Side-chain changes in a nanobody designed against a TonB C-terminal domain-containing protein

The target is a TonB C-terminal domain-containing protein from unclassified Candidatus Hydrogenedentes, and the sequence used may be a single domain of it.

Target sequence: MARTPVRAERSEAKIVERLPTELDVWGSLVQRKVERLWVVPGGIALDAEETTAEVSFVVDRDGNLVGDPIIIKHASDLRLGESGLRAILLAAPFPPLPESFARSQQRVVYGFSLHR

Starting nanobody (VHH) sequence: QVQLQESGGGLVQPGGSLRLSCAASGFTISLYVMGWFRQAPGKEREFVAASNWLLGRTNYADSVKGRFTISTDNAKNTVYLQMNSLNSGDTAVYYCAAGSLRGLASFRSKNIAYWGQGTQVTVSS

Structure prediction before any mutation:
Amino acid sequence: MARTPVRAERSEAKIVERLPTELDVWGSLVQRKVERLWVVPGGIALDAEETTAEVSFVVDRDGNLVGDPIIIKHASDLRLGESGLRAILLAAPFPPLPESFARSQQRVVYGFSLHR
Amino acid sequence: QVQLQESGGGLVQPGGSLRLSCAASGFTISLYVMGWFRQAPGKEREFVAASNWLLGRTNYADSVKGRFTISTDNAKNTVYLQMNSLNSGDTAVYYCAAGSLRGLASFRSKNIAYWGQGTQVTVSS
């Protein structure tokens, strides 16, 4: 079976920790906002051992960040996580949590990846 | 384990220059807003300068604009304050500080996570 050649560099920014189902629409809005603001660092080696960074943050009911976002998984090139952190800071405030959602805060884990 | 260590203070004549350094350990300066405060005898500690490296933004107290420059060297995990055209009003203990990434407007003494011990700057003829 012949395989289609893998495309060159791809970048991906997405929520990687599953959200409660009530937040599916909200999560899509968050992803749209972050994707627009993420500037992928140039010159990151795609053959590096790790090309994914993850950033954790907490959002309150009004969409404001609670505390600082934190890089919880580092890529081999530290600039990847820094670029994700910058995108999260610029994206805040996020859309408000739905009024029907029971909790007053929600943790989000966001992945920033480069693929071959 | 977290430490901010200032250096470069001293005695200087009016119109002179000094460069303050702040070496950080136990955390990465690019992930904080880094800055400087100062406290003159008998006065409250006041903001001098701050840098949010991730966002490429700096802010200065009006009294030091044009004379002082904050900069960072992330490879050395060190923050600098270049102080030019010094006058007697600049005499103070200068403190390095690290605060929340949520913007320069929130860089106030009550919001600081880590403080240095301070370094004395004295401007006298």
């Amino acid at each position: 079976m012949a395989r289609t050649p893998v495309r060159a560099e791809r970048s991906e920014a997405k929520i990687v920790e599953r959200l409660p189902t009530e937040l599916d629409v909200w999560g899509s809005l968050v992803q749209r906002k972050v994707e627009r603001l993420w500037v992928v660092p140039g010159g990151i080696a795609l053959d590096a051992e790790e090309t994914t960074a993850e950033v954790s943050f907490v959002v309150d009911r009004d969409g404001n960040l609670v505390g600082d976002p934190i890089i919880i998984k580092h890529a081999s090139d530290l600039r990847l996580g820094e670029s994700g952190l910058r995108a999260i800071l610029l994206a805040a405030p996020f859309p408000p949590l739905p009024e029907s959602f029971a909790r007053s805060q929600q943790r989000v884990v966001y992945g920033f990846s480069l693929h071959r | 384990q977290v430490q901010l260590q200032e250096s470069g203070g001293g005695l200087v004549q009016p119109g002179g220059s000094l460069r303050l350094s702040c070496a950080a350990s136990g955390f990465t300066i690019s992930l904080y807003v880094m800055g400087w405060f100062r406290q003159a005898p008998g006065k409250e500690r006041e903001f001098v300068a701050a840098s949010n490296w991730l966002l490429g933004r700096t802010n200065y107290a009006d009294s030091v604009k044009g004379r002082f420059t904050i900069s960072t060297d992330n490879a050395k995990n060190t923050v600098y304050l270049q102080m030019n055209s010094l006058n007697s009003g600049d005499t103070a203990v200068y403190y390095c500080a690290a605060g929340s990434l949520r913007g320069l407007a929130s860089f106030r003494s009550k919001n600081i996570a880590y403080w240095g011990q301070g370094t004395q700057v004295t401007v006298s003829s």

The site on the target comprises a loop from Leu65 to Pro69, the strand residue Ile71, and a helical face bearing Glu82, Leu85, Arg86, Leu89 and Leu90. Numbering is sequential along each chain and follows no antibody scheme. All structures and outcomes here are computational predictions, untested by experiment. Each design alters the running best, initially the starting nanobody, and is compared with it. Changes carry forward only where stated.

Tyrosine in place of Leu54 in CDR2, with methionine in place of Arg102 in CDR3, is predicted to diminish binding sharply. Leu54 originally lies against target Glu82 and Leu85 and makes a backbone hydrogen bond to Arg86, while Arg102 rests on target Gly67. The variant has no reliable placement, perhaps because the larger ring fits poorly against the helix.

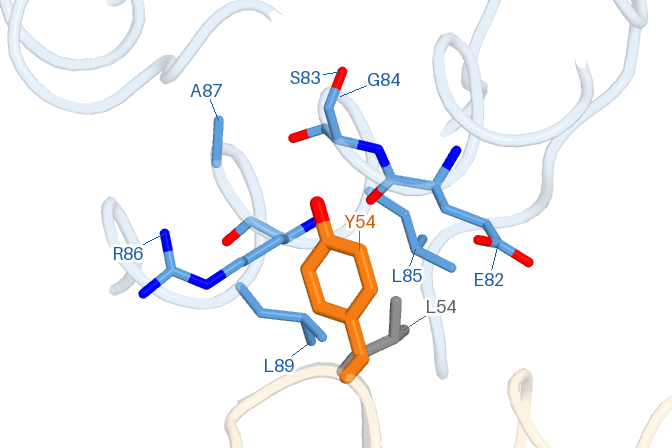
Tyrosine in place of Leu54 is overlaid on the earlier pose near target Glu82, Leu85 and Arg86, with the old side chain gray, the new one orange and target residues blue. In every panel, a dashed line is a polar contact in that particular model; some don't hold up in repeat predictions, and the text doesn't count them.

Tyrosine in place of Leu101 and asparagine in place of Arg102, both in CDR3, greatly diminish predicted binding. Leu101 covers target Leu85 and Leu89, and its backbone hydrogen-bonds to Asp68. No dependable complex emerges; tyrosine may crowd that nonpolar patch, or asparagine may fall short of the target loop.

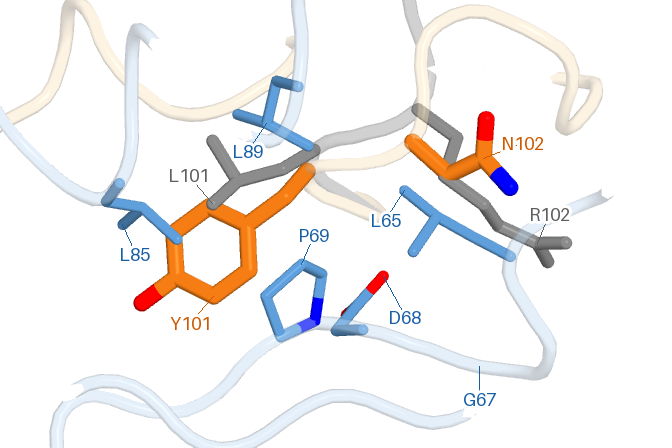
Tyrosine in place of Leu101 and asparagine in place of Arg102 appear with target Gly67, Asp68, Leu85 and Leu89.

With arginine in place of Leu31 in CDR1 and glutamate in place of Arg102, predicted binding is much diminished. Leu31 only grazes target Ile71, Glu82 and Leu85. The new contacts are uncertain, but glutamate would bring a negative charge near target Asp68.

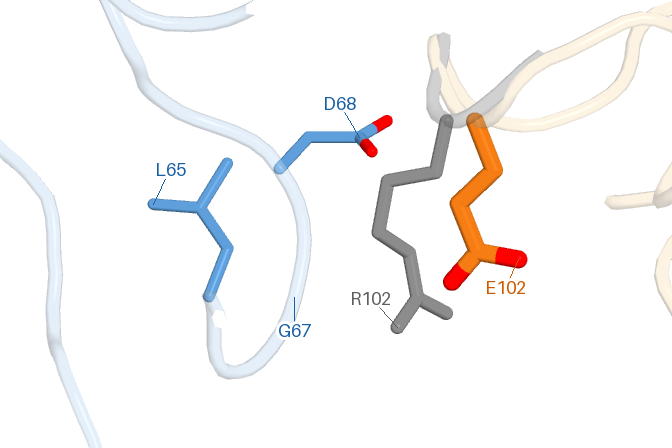
Glutamate in place of Arg102 is superimposed on the earlier pose beside target Leu65, Gly67 and Asp68.

A design with arginine in place of Leu54 and glutamine in place of Ser100 in CDR3 is predicted to diminish binding severely. It finds no settled position. Arginine would put a charge beside nonpolar target Leu85 and positive Arg86, and glutamine may be too long to reproduce serine's hydrogen bond to target Asp68.

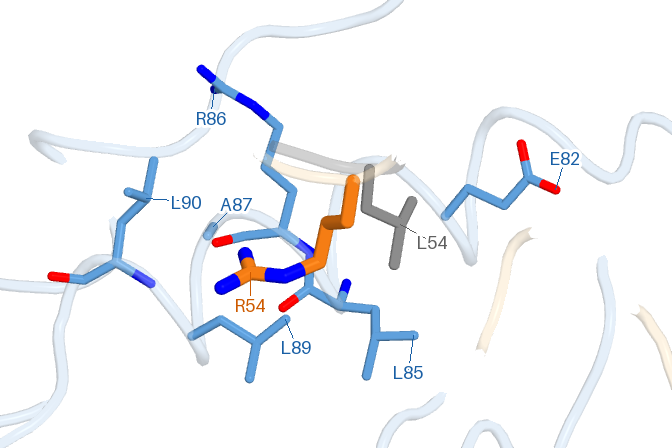
Arginine in place of Leu54 is laid onto the earlier pose near target Glu82, Leu85 and Arg86.

Putting glutamine in place of Leu55 in CDR2 and alanine in place of Leu101 strongly diminishes modelled binding. Leu55 normally meets target Leu90, near the leucines that binder Leu101 covers. Both changes remove hydrophobic surface facing the helix, a plausible reason that the docking becomes uncertain.

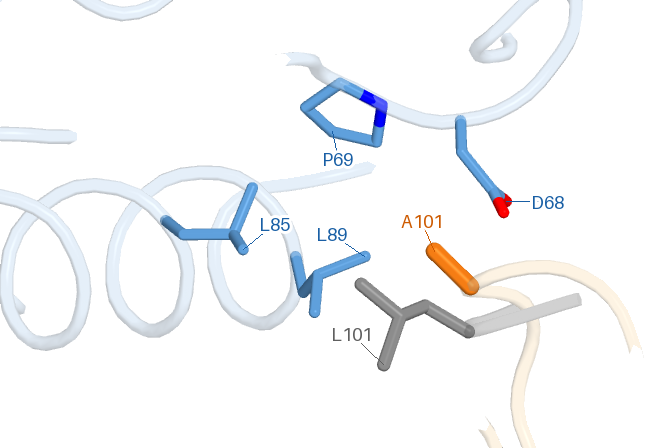
Alanine in place of Leu101 is overlaid on the earlier pose with target Asp68, Leu85 and Leu89.

Threonine in place of Val33 in CDR1, together with isoleucine in place of Leu101, is predicted to boost binding. Position 33 has no consistent target contact before or after. Ile101 remains hydrophobic but branches nearer the backbone, and sits against target Asp68 and Leu89 where leucine lay on Leu85 and Leu89. Binder Leu55 now also reaches Leu89. The fit may be closer, although neither change can be credited alone. Both enter the running best.

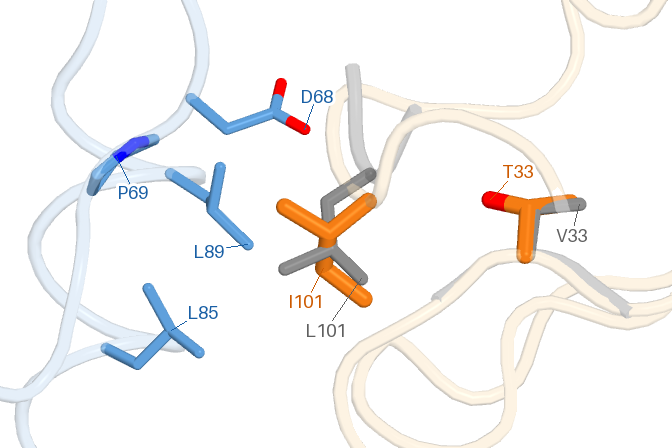
Threonine in place of Val33 and isoleucine in place of Leu101 are shown with target Asp68, Leu85 and Leu89.

Arginine in place of Ser100 and leucine in place of Arg102 diminish predicted binding by a wide margin. In the running best, Ser100 hydrogen-bonds to target Asp68, while Arg102 bonds to the target backbone at Leu65 and lies along Leu65, Asp68 and Pro69. The variant cannot be placed reliably. A leucine side chain cannot donate that bond, and arginine at position 100 apparently does not compensate.

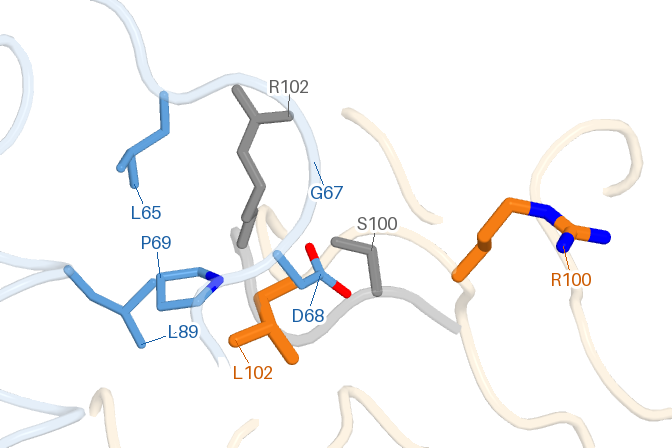
Arginine in place of Ser100 and leucine in place of Arg102 are superimposed on the earlier pose near target Leu65, Asp68 and Pro69.

With tyrosine in place of Arg57 in CDR2 and isoleucine in place of Arg102, binding is predicted to diminish steeply. No trustworthy arrangement results. Because Arg57 merely brushes target Leu90, losing the reach and hydrogen bonding of Arg102 seems the likelier cause.

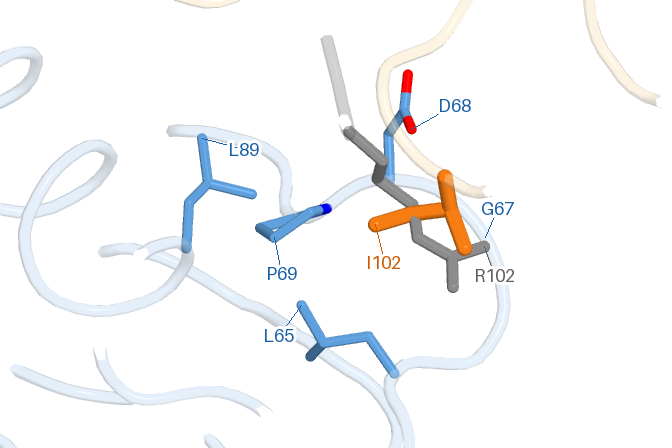
Isoleucine in place of Arg102 appears with target Leu65, Gly67, Asp68 and Pro69.

Glutamine in place of Leu54, paired with lysine in place of Ser100, greatly diminishes computed binding. The new interface is unresolved. Glutamine is a polar substitute for a leucine nestled against target Glu82, Leu85 and Arg86. Lysine complements target Asp68 in charge but may not fit where serine does.

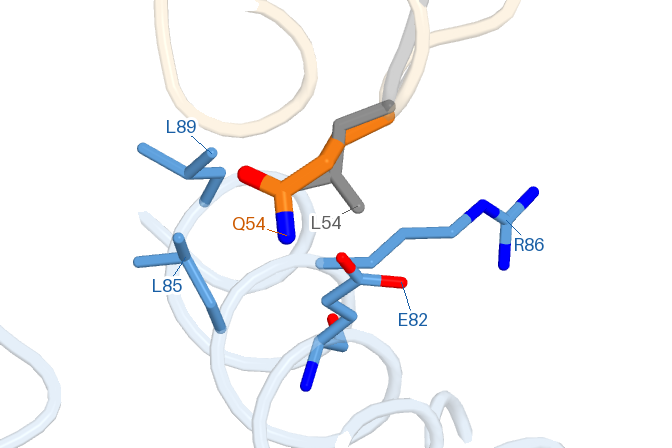
Glutamine in place of Leu54 is laid onto the earlier pose beside target Glu82, Leu85 and Arg86.

Serine in place of Thr28 and threonine in place of Ser30, both in CDR1, are predicted to boost binding. Neither residue at position 28 contacts the target steadily. Thr30 preserves the hydrogen bond to target Glu82 and adds a methyl group that may improve local packing, though the contacts do not clearly explain the gain. This design becomes the running best.

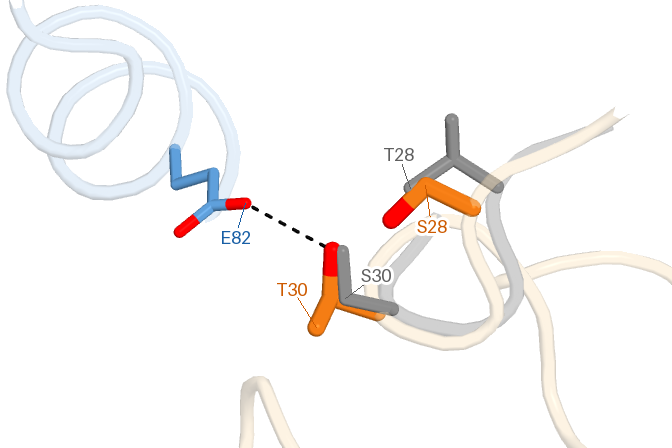
Serine in place of Thr28 and threonine in place of Ser30 are shown with target Glu82.

A design carrying glutamate in place of Ser100 and valine in place of Arg102 has much diminished predicted binding. Its position on the target is uncertain. Glutamate would likely repel target Asp68, and valine cannot supply the hydrogen bonds that Arg102 now makes to the target backbone at Leu65 and Gly67.

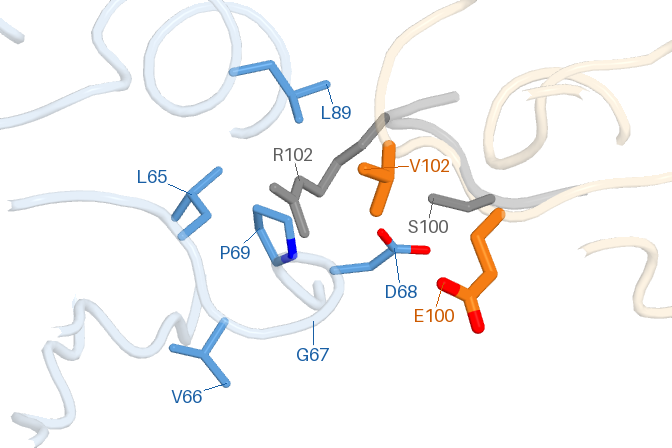
Glutamate in place of Ser100 and valine in place of Arg102 are overlaid on the earlier pose along target Leu65 to Pro69.

Aspartate in place of Trp53 and proline in place of Leu55, both in CDR2, are predicted to diminish binding heavily. Trp53 only skims target Glu82, whereas Leu55 lies on target Leu89 and Leu90. No convincing complex forms, possibly because aspartate repels Glu82 or proline distorts the binder loop.

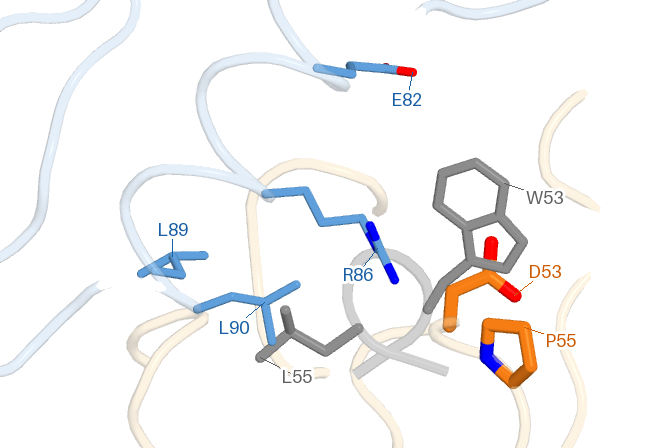
Aspartate in place of Trp53 and proline in place of Leu55 are superimposed on the earlier pose near target Glu82, Leu89 and Leu90.

With isoleucine in place of Leu31 and phenylalanine in place of Leu55, modelled binding diminishes sharply. Ile31 presses against target Leu85 and Arg86, and Phe55 keeps target Leu89 but loses Leu90. Binder Thr30 switches its hydrogen bond from Glu82 to Arg86, the backbone of binder Ser28 bonds to Glu82, and binder Leu54 leaves Glu82 and Leu85 for Leu89. The nanobody appears to slide along the helix, suggesting that shape matters even when hydrophobicity is preserved.

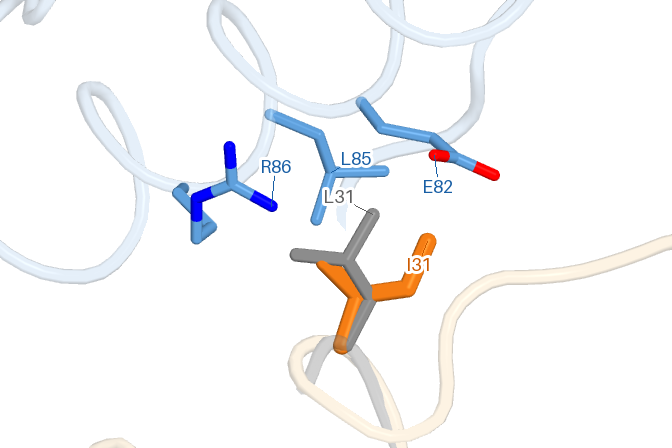
Isoleucine in place of Leu31 appears near target Glu82, Leu85 and Arg86, with the old binder laid onto the new pose.

Isoleucine in place of Arg57 and valine in place of Ile101 leave predicted binding essentially unchanged. Position 57 loses its faint contact with target Leu90. Valine, branched like isoleucine, retains the packing against target Asp68 and Leu89 and a backbone hydrogen bond to Asp68, which isoleucine also shows in this comparison. Binder Leu54 gains a backbone bond to Arg86, and binder Arg102 trades its Leu65 bond and Pro69 contact for a salt bridge with Asp68. These shifts may cancel, and the running best stands.

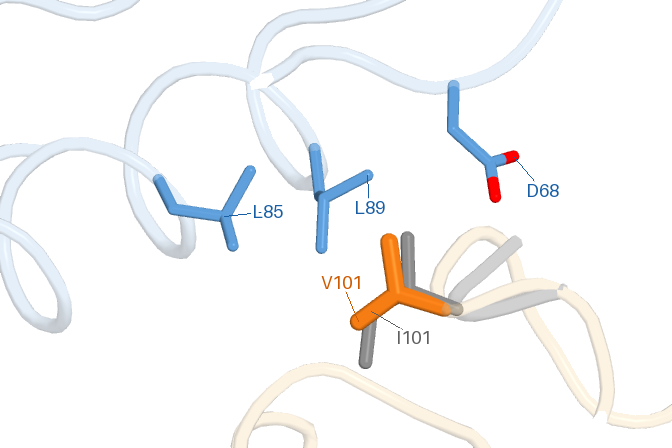
Valine in place of Ile101 is shown with target Asp68, Leu85 and Leu89.

Putting glutamate in place of Leu55 and leucine in place of Arg102 is predicted to diminish binding greatly. The variant lacks a reliable orientation. Both changes seem mismatched, as one sets a charge against target Leu89 and Leu90 and the other removes hydrogen-bond donors from beside the target loop.

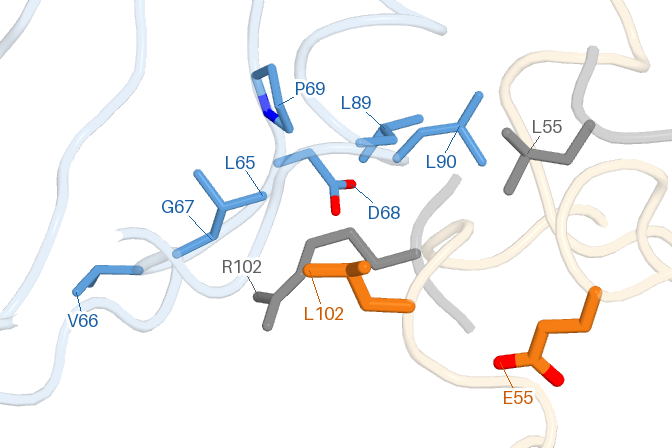
Glutamate in place of Leu55 and leucine in place of Arg102 appear with target Leu65, Asp68, Leu89 and Leu90.

Alanine in place of Asn52 in CDR2 and glutamate in place of Lys110 in CDR3 boost predicted binding. Neither position contacts the target consistently, before or after. Binder Leu54 nevertheless gains a backbone hydrogen bond to target Arg86, and Arg102 exchanges contact with target Pro69 for Leu89. The effect may be indirect, through the conformation of the binder loops. Both changes are kept.

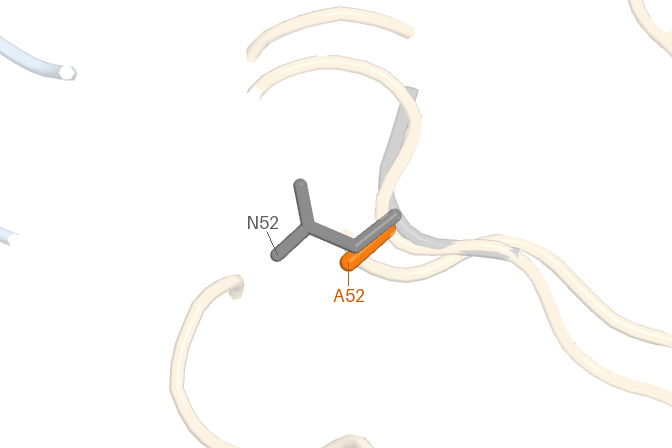
Alanine in place of Asn52 is shown with no target residue near enough to draw.

With alanine in place of Thr30 and valine in place of Ile101, binding is predicted to diminish severely. Thr30 touches and hydrogen-bonds to target Glu82, and Ile101 meets target Asp68 and Leu89; the variant has no dependable placement. Valine is tolerated in an earlier design, so the missing threonine hydroxyl is the likelier cause, although the backgrounds differ.

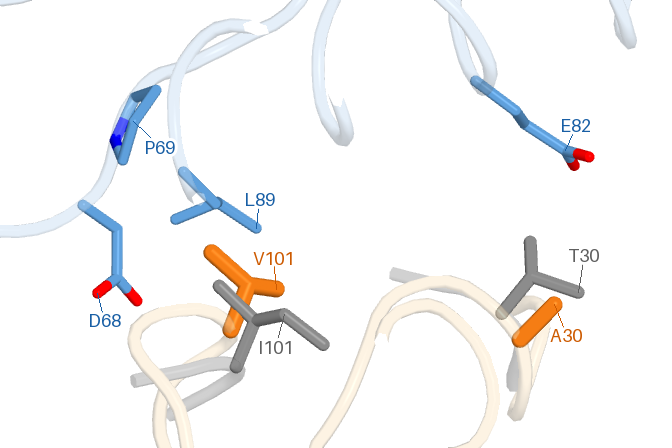
Alanine in place of Thr30 and valine in place of Ile101 appear with target Asp68, Glu82 and Leu89.

The best design overall carries Ser28, Thr30, Thr33, Ala52, Ile101 and Glu110. Together these changes are predicted to boost binding greatly over the starting nanobody, and the interface is modelled with confidence.

Final sequence: QVQLQESGGGLVQPGGSLRLSCAASGFSITLYTMGWFRQAPGKEREFVAASAWLLGRTNYADSVKGRFTISTDNAKNTVYLQMNSLNSGDTAVYYCAAGSIRGLASFRSENIAYWGQGTQVTVSS

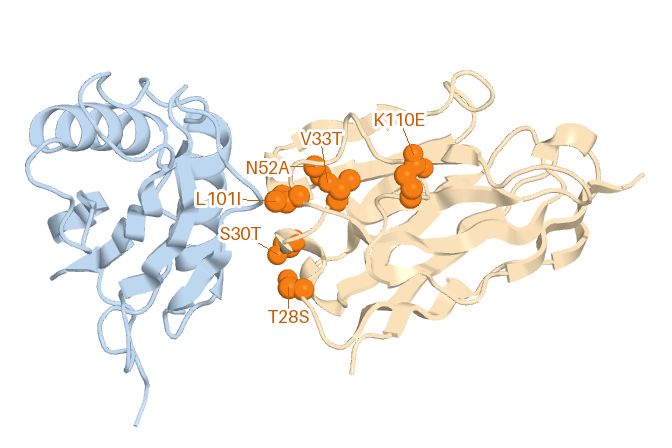
The whole final complex has the target in pale blue and the binder in pale orange, with side chains that differ from the start as orange spheres.

Against this target, the predictions favor aliphatic side chains on the helix, flanked by hydrogen-bond donors. Binder Leu54 lies on target Glu82, Leu85 and Arg86, Leu55 on target Leu89 and Leu90, and Ile101 on target Asp68 and Leu89. Small hydroxyl residues appear to suit the target's acids, with binder Thr30 facing Glu82 and Ser100 facing Asp68. Binder Arg102 reaches the target backbone at Leu65 and Gly67, and every design replacing it has far weaker predicted binding. Because the changes come in pairs, these individual preferences remain inferences. The predictions disfavor polar, charged or aromatic residues at binder positions 54 and 55, proline at 55, alanine or tyrosine at 101, long side chains at 100, and loss of the hydroxyl at 30.